# Fitting an antibody to a bacterial DUF1330 protein

The antibody Fv studied here covers a patch where helices meet strands on a bacterial DUF1330 domain-containing protein. The surface mixes nonpolar side chains with a stretch rich in charged ones.

Target sequence: MSAYLIVEFTVKDPETYRERYAPIAGQTAKQHAGEVIAGNREFLHGDGSLTSGALVRFTDRETALRWYNSPEFQQLIDVRGVAMDARFSLLDGLPMRADDVRQPV

Starting antibody: VH: EVQLVQSGGDLVQPGGSLRLSCAVSGFTFSKYYMTWVRQAPGRGLEWVSLIKTKGTTFYADSVKGRFTISRDNSKNTLYLQMNSLRVEDTAVYYCARLDFRGPFDGPSLYWGQGTLVTVSS VL: DIQMTQSPSALSASVGDRVTITCQASQDIDDDLNWYQQKPGKAPKLLIYDASRLHTGVPSRFSGGGSGTDFTFTISSLQPEDIATYYCHQASSYSETFGQGTKVELK

In silico complex, binder last:
């Protein structure tokens, strides 16, 4: 099942973000088949402390965690902390419900 | 609803001063970088200045030393103090919010409605 | 500063025509390029961000492409409401720059 990374963030330092974080982080996600499938988040209600949001799809949870824990992404941790405040969370895609699948033998 | 409401545009003589205001609502102002962009009549867009959330500032060479960008996060208001005004500063001035719309993307602008500054004798 | 060279400066087209505008950056800016539409007397509005991504509510007839230094903006089928000036924009550094604009007129 696909896995979905929710990224919420506020850029603190656009120069560090653009020059040292975003291109490299984007490349590491692409190398692990990560695909940005949603962005341009409109904040509707709740805690607005993180101003931006996006959704990244990976083939499965294992692949997403392999990317997140990869040396090439993890070496960005200090640069990321300078560039932005961020919250990363990972969700499983929901499977098709068993009672919705009616297959002849 | 996100709103950027601009005021303070006027007719001034060369050498004069003017302060533009951009009052914002519908978002957490203190978390966003803000910018000013101007457009002379019949001309293209020209970046003027940027201010970070904590007050660090950047200016185009054409305005450096004469213009001061500032913000008051408690009043949700962005300012542009313009001193030693010249005829070539005549333009519509836009405030804009700097937005990052994806996790790896560069920024884009969300624009106010603009205000006209005319510098003539 | 990064210079943005936009062409053409003006064009005339008929309803339904394909319109293409190009933008060239003086150095590599990856995909950090935006396109804005500005109608007379109005503030610019974002159409496309990060070279190719449509902003919310923008009709699918608008598209963008390219990376590095060479970028394109396309209206697949021009509509009367698309009469405007279009600007490319980069903000890959704190010193932002715009193309000079392309005025699109109805033939």
């Amino acid at each position: 099942m696909s896995a979905y990374l929710i990224v919420e963030f506020t850029v603190k330092d656009p120069e560090t973000y653009r020059e040292r974080y975003a291109p490299i982080a984007g490349q590491t996600a692409k190398q692990h088949a990560g695909e940005v499938i949603a962005g341009n988040r409109e904040f509707l209600h709740g805690d607005g402390s993180l101003t931006s949001g996006a959704l990244v799809r990976f083939t499965d949870r294992e692949t997403a965690l392999r990317w997140y824990n990869s040396p090439e992404f993890q070496q960005l941790i200090d640069v990321r902390g300078v560039a932005m405040d961020a919250r990363f969370s990972l969700l499983d895609g929901l499977p098709m419900r068993a009672d919705d699948v009616r297959q002849p033998v | 609803e996100v709103q950027l409401v601009q005021s303070g545009g006027d007719l001034v003589q060369p050498g004069g001063s003017l302060r533009l205001s951009c009052a914002v609502s519908g978002f957490t102002f203190s978390k966003y970088y803000m910018t000013w962009v101007r457009q002379a009549p019949g001309r293209g867009l020209e970046w003027v200045s940027l201010i970070k959330t904590k007050g660090t500032t950047f200016y185009a060479d054409s305005v450096k030393g004469r213009f001061t960008i500032s913000r008051d996060n408690s009043k949700n208001t962005l300012y542009l103090q313009m001193n030693s005004l010249r005829v070539e500063d005549t333009a519509v001035y836009y405030c804009a919010r700097l937005d990052f719309r994806g996790p790896f993307d560069g920024p884009s602008l969300y624009w106010g409605q603009g205000t006209l500054v005319t510098v003539s004798s | 500063d990064i210079q943005m060279t936009q062409s053409p400066s003006a064009l005339s087209a008929s309803v339904g025509d394909r319109v293409t505008i190009t933008c060239q950056a003086s150095q590599d800016i990856d995909d950090d390029l935006n396109w804005y539409q500005q109608k007379p007397g109005k503030a610019p509005k974002l159409l496309i961000y990060d070279a190719s991504r449509l902003h919310t509510g923008v009709p699918s007839r608008f598209s963008g492409g390219g990376s590095g230094t060479d970028f394109t903006f396309t209206i697949s089928s021009l509509q009367p409401e698309d009469i405007a000036t279009y600007y490319c924009h980069q903000a890959s550094s704190y010193s932002e720059t715009f193309g000079q604009g392309t005025k699109v007129e109805l033939k």

All structures and binding outcomes here are computed by a model, not measured. Numbering is sequential along each chain; antibody residues are marked VH or VL, and all others are the target's.

Initially, CDR-H3 reaches nonpolar residues such as V7, F9 and V36, while other loops meet D13, E15 and R18. Each variant is made from and compared with the baseline, the best design so far.

## 1. VH F58M

Problem: What does VH F58M do in CDR-H2?

Solution: It gives a poorer predicted binder, which cannot be placed reliably. The phenylalanine has no consistent target contact, so contacts do not explain the loss.

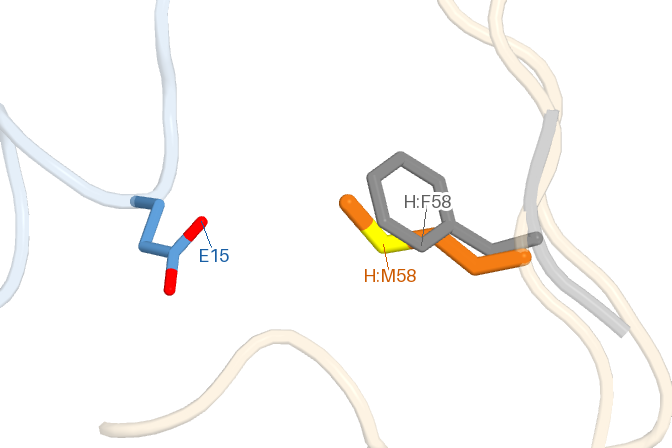
VH F58M and target E15, with the old side chain gray, the new one orange and target residues blue. Only one of the repeated predictions is pictured each time, with dashes for its possible hydrogen bonds; some don't hold up in repeat predictions, and the text doesn't count them.

## 2. VH Y33W, VH F58L and VL Y94W

Problem: How do VH Y33W, VH F58L and VL Y94W fare together?

Solution: The calculation strongly disfavors them. In the baseline, VH Y33 touches P14 and hydrogen-bonds to the K12 backbone, while VL Y94 rests against E15. The variant's placement is uncertain. Tryptophans may crowd these sites, but no single mutation can be blamed.

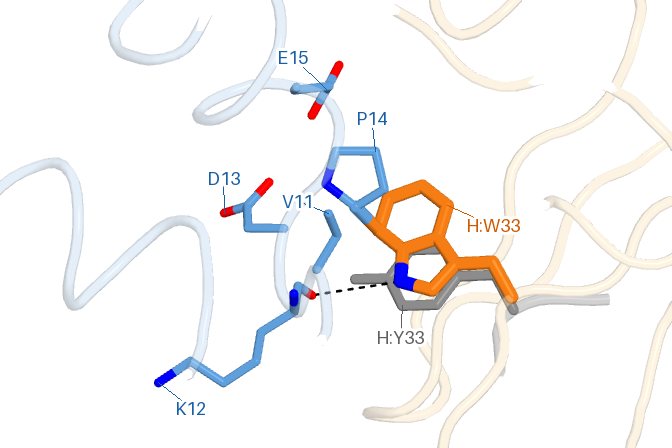
VH Y33W with target K12, P14 and E15.

## 3. VH F100I

Problem: What follows from VH F100I in CDR-H3?

Solution: It is predicted to be very damaging. The phenylalanine lies against F9, V11, P14 and Y17, and no dependable arrangement emerges with isoleucine. A shorter, branched side chain probably cannot span this patch.

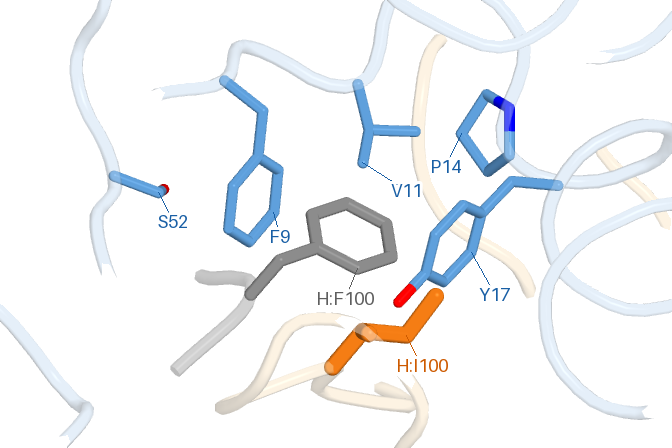
VH F100I with target F9, V11, P14 and Y17.

## 4. VH R101H

Problem: How does VH R101H affect the next loop position?

Solution: The variant is a much poorer predicted binder. Arginine lies against N40 and hydrogen-bonds to it, including backbone to backbone. Histidine leaves the complex poorly defined, perhaps because its rigid ring disturbs that pairing.

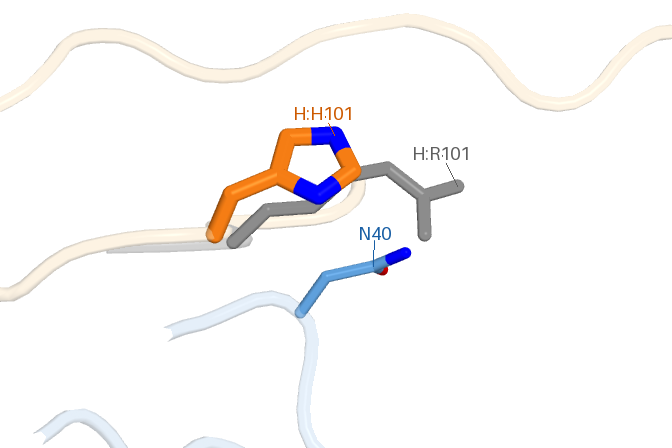
VH R101H with target N40.

## 5. VH F104Y

Problem: What happens when VH F104Y adds a hydroxyl to CDR-H3?

Solution: The mutation is disfavored by the calculation. Phenylalanine covers A25, G26, A29 and V36, whereas tyrosine's placement is unresolved. A hydroxyl may be costly to bury on so nonpolar a surface.

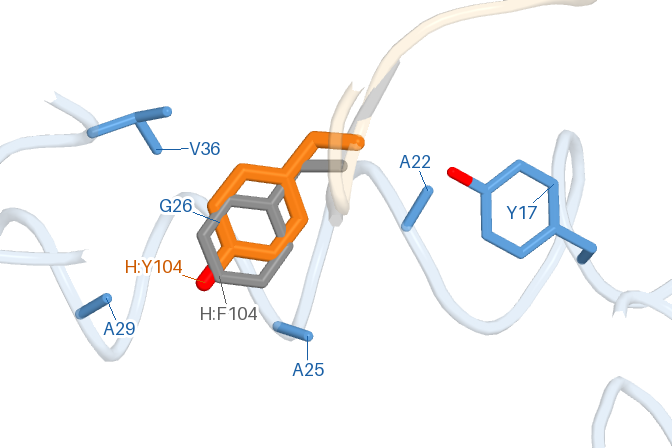
VH F104Y with target A25, G26, A29 and V36.

## 6. VH R101L

Problem: What comes of removing a charge with VH R101L?

Solution: It is predicted to be tolerated, without gain, so the baseline stands. Leucine keeps the backbone hydrogen bond and close contact with N40, suggesting that fit matters more here than charge.

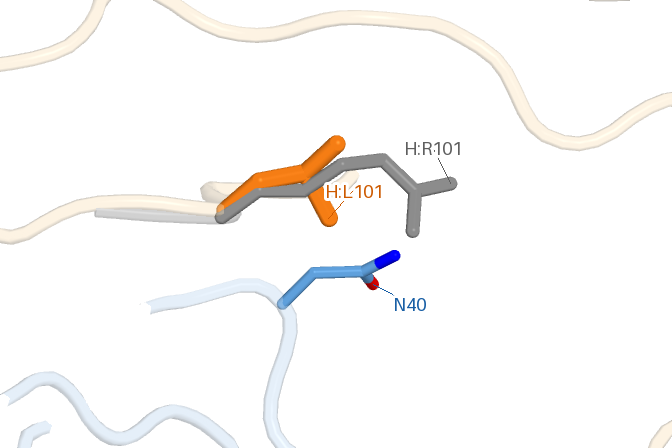
VH R101L with target N40.

## 7. VH Y33F

Problem: What happens when VH Y33F takes a hydroxyl from CDR-H1?

Solution: The variant is a better predicted binder and becomes the baseline. The ring gives up its K12 hydrogen bond and lies against E15 and R18, so that bond appears dispensable. CDR-H3 also rearranges, putting VH F104 against V7, F9, A54 and V56, so the benefit may be partly indirect.

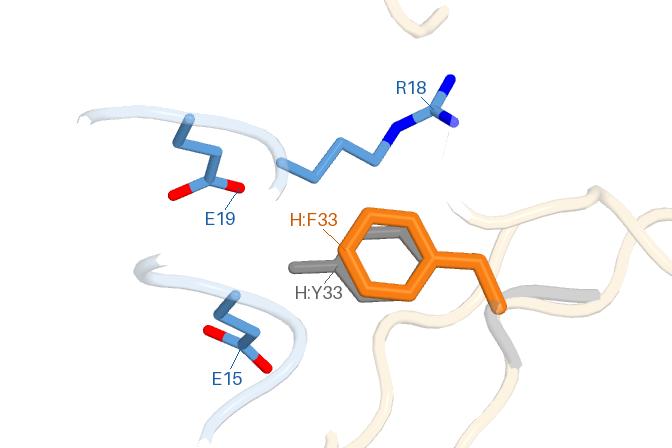
VH Y33F with target E15, R18 and E19, the old binder laid onto the new pose.

## 8. VH T53S, VH F100M and VH F104D

Problem: What is the joint effect of VH T53S, VH F100M and VH F104D?

Solution: They are predicted to be severely damaging. VH T53 in CDR-H2 hydrogen-bonds to E15, and both phenylalanines cover nonpolar patches. The variant cannot be positioned with confidence. Aspartate among nonpolar strand residues is a plausible cause, though not an isolated one.

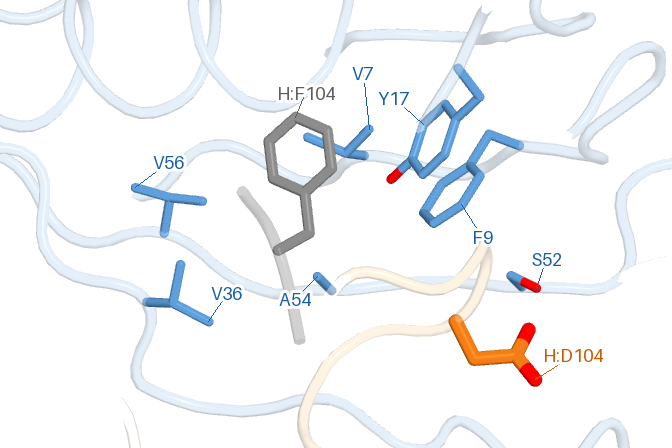
VH F104D with target V7, F9, A54 and V56, the variant laid onto the earlier pose.

## 9. VH P103W

Problem: How does CDR-H3 respond to the bulkier VH P103W?

Solution: Predicted binding is about the same, and the baseline stays. Proline touches A22, A25 and G26; tryptophan trades A22 for A29, W67 and F73. There seems to be room, but wider contact alone brings no advantage.

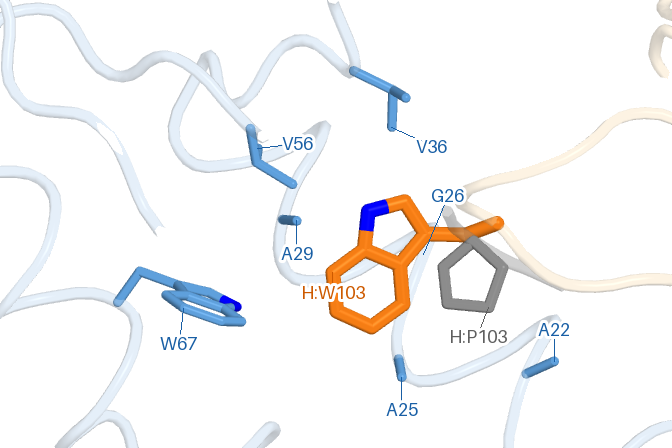
VH P103W with target A25, G26, A29 and W67.

## 10. VH F33D

Problem: What does the acidic VH F33D do near R18?

Solution: It makes a far poorer predicted binder. Aspartate forms a salt bridge with R18 but sits near the like-charged E19. The antibody shifts, and VH F100 leaves V11, P14 and Y17. Repulsion and lost ring contacts probably outweigh the bridge.

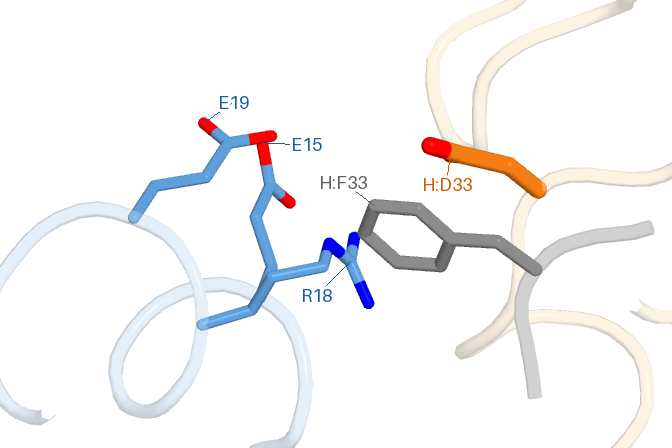
VH F33D with target E15, R18 and E19.

## 11. VH P103K

Problem: How does the positively charged VH P103K fare?

Solution: It is predicted to be neutral and is not kept. Lysine retains only proline's G26 contact. As the antibody moves, VH F100 loses its patch, but VH D105 reaches F9 and VL R53 hydrogen-bonds to the V36 backbone, possibly compensating.

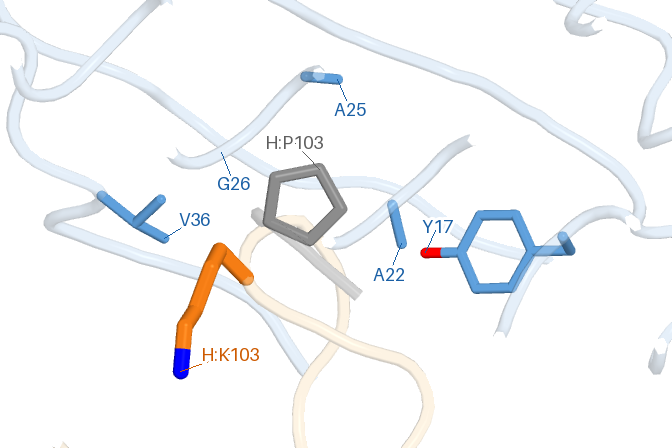
VH P103K with target A22, A25 and G26.

## 12. VH G106F

Problem: What results from adding a ring to CDR-H3 with VH G106F?

Solution: The calculation favors it, making this the baseline. Glycine has no lasting contact, whereas phenylalanine reaches V36, plausibly burying more nonpolar surface. In the shifted complex, VH K52 forms a salt bridge with E15 and VH F104 returns to the helix around A29.

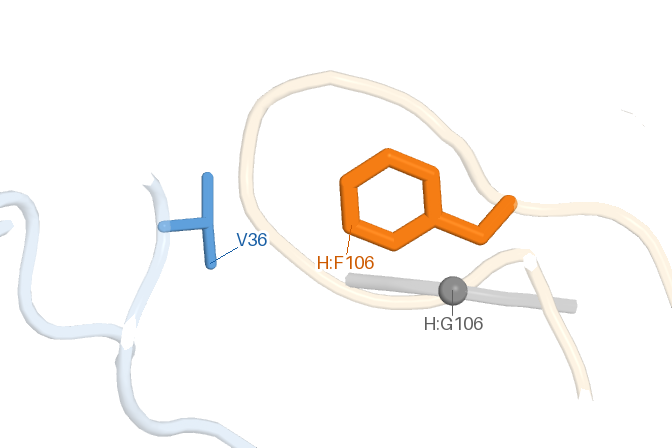
VH G106F with target V36.

## 13. VH F104G, VH D105N and VH P107R

Problem: What do VH F104G, VH D105N and VH P107R do to CDR-H3?

Solution: Together they are heavily disfavored by the calculation. Glycine loses the ring's contacts with A25, G26, A29 and V36, and asparagine loses aspartate's salt bridge to R18. Arginine puts a like charge beside R18, which proline only grazes. Each may contribute.

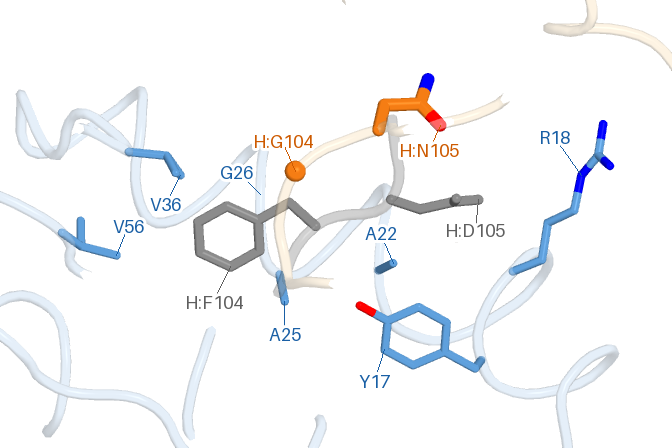
VH F104G and VH D105N with target Y17, R18, A25, G26 and V36.

## 14. VH L98E, VH P103F and VL A91I

Problem: How do VH L98E, VH P103F and VL A91I act in the two CDR3 loops?

Solution: The combination is predicted to be advantageous, and all three enter the baseline. VH E98 forms a salt bridge with R18, which leucine merely brushes. VH F103 covers G26, A29, K30 and V36, where proline meets V36 and A54. VL I91 gains only a glancing R18 contact. The antibody shifts, bringing VH F104 back to V7 and F9. Credit cannot be divided among the mutations.

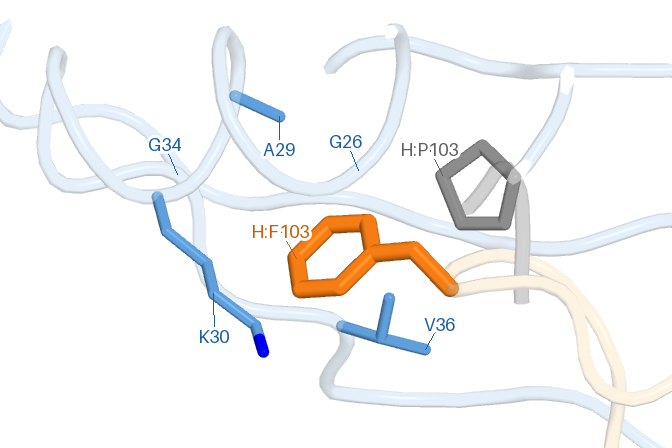
VH P103F with target G26, A29, K30 and V36, the old binder laid onto the new pose.

## 15. VH F103G

Problem: What happens when VH F103G removes that side chain?

Solution: A poorer predicted binder results. Glycine gains a backbone hydrogen bond with A22 but gives up the ring's contacts, and VH F104 and VH D105 both leave F9. The ring may help seat its neighbors, or glycine may make the loop too flexible.

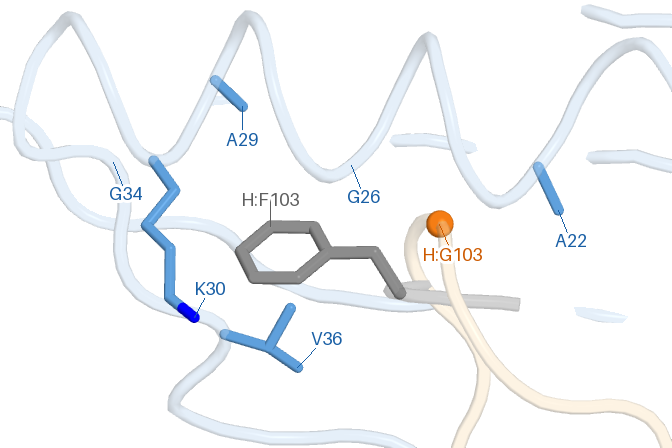
VH F103G with target A22, G26, A29, K30 and V36.

## 16. VH K31M, VH F33Y and VH F100I

Problem: Where does combining VH K31M, VH F33Y and VH F100I lead?

Solution: The set is predicted to be highly damaging. In CDR-H1, methionine loses lysine's hydrogen bond to the V11 backbone, while tyrosine gains one to E19. Isoleucine keeps Y17 but loses V11 and P14. That echoes VH F100I alone, although the other mutations may share responsibility.

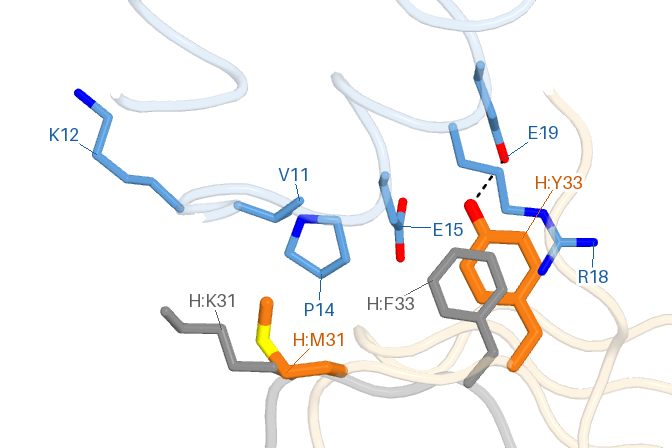
VH F33Y and VH K31M with target V11, P14, E15, R18 and E19.

## What this target wants from a binder

The best design is variant 14, a far better predicted binder than the start, with a confidently modelled interface. It carries VH Y33F, VH L98E, VH P103F, VH G106F and VL A91I.

Final antibody: VH: EVQLVQSGGDLVQPGGSLRLSCAVSGFTFSKYFMTWVRQAPGRGLEWVSLIKTKGTTFYADSVKGRFTISRDNSKNTLYLQMNSLRVEDTAVYYCAREDFRGFFDFPSLYWGQGTLVTVSS VL: DIQMTQSPSALSASVGDRVTITCQASQDIDDDLNWYQQKPGKAPKLLIYDASRLHTGVPSRFSGGGSGTDFTFTISSLQPEDIATYYCHQISSYSETFGQGTKVELK

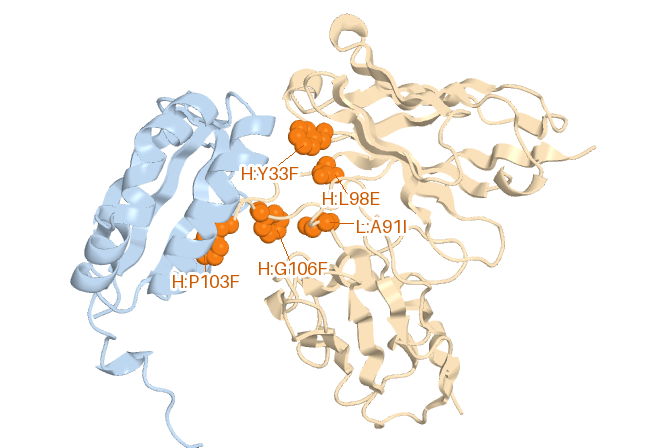
The final complex, with the target pale blue, the binder pale orange and side chains that differ from the start as orange spheres.

The predictions favor a CDR-H3 rich in phenylalanine. VH F100 covers V11, P14 and Y17, while VH F104 meets V7, F9, V56 and W67. VH position 103 is more permissive, though phenylalanine outperforms glycine. The same preference holds at VH position 106, whose ring ends up beside N40.

On the charged helix, the favored design lays VH F33 across P14, E15 and R18 and pairs opposite charges around it: VH E98 and VL E96 with R18, VH K52 with E19, and VH K54 with nearby D13. These pairs are not tested individually.

The predictions argue against replacing the rings at VH positions 100 and 104 with smaller or more polar groups, against histidine at VH position 101, and against aspartate at VH position 33, where reaching R18 also means approaching E19.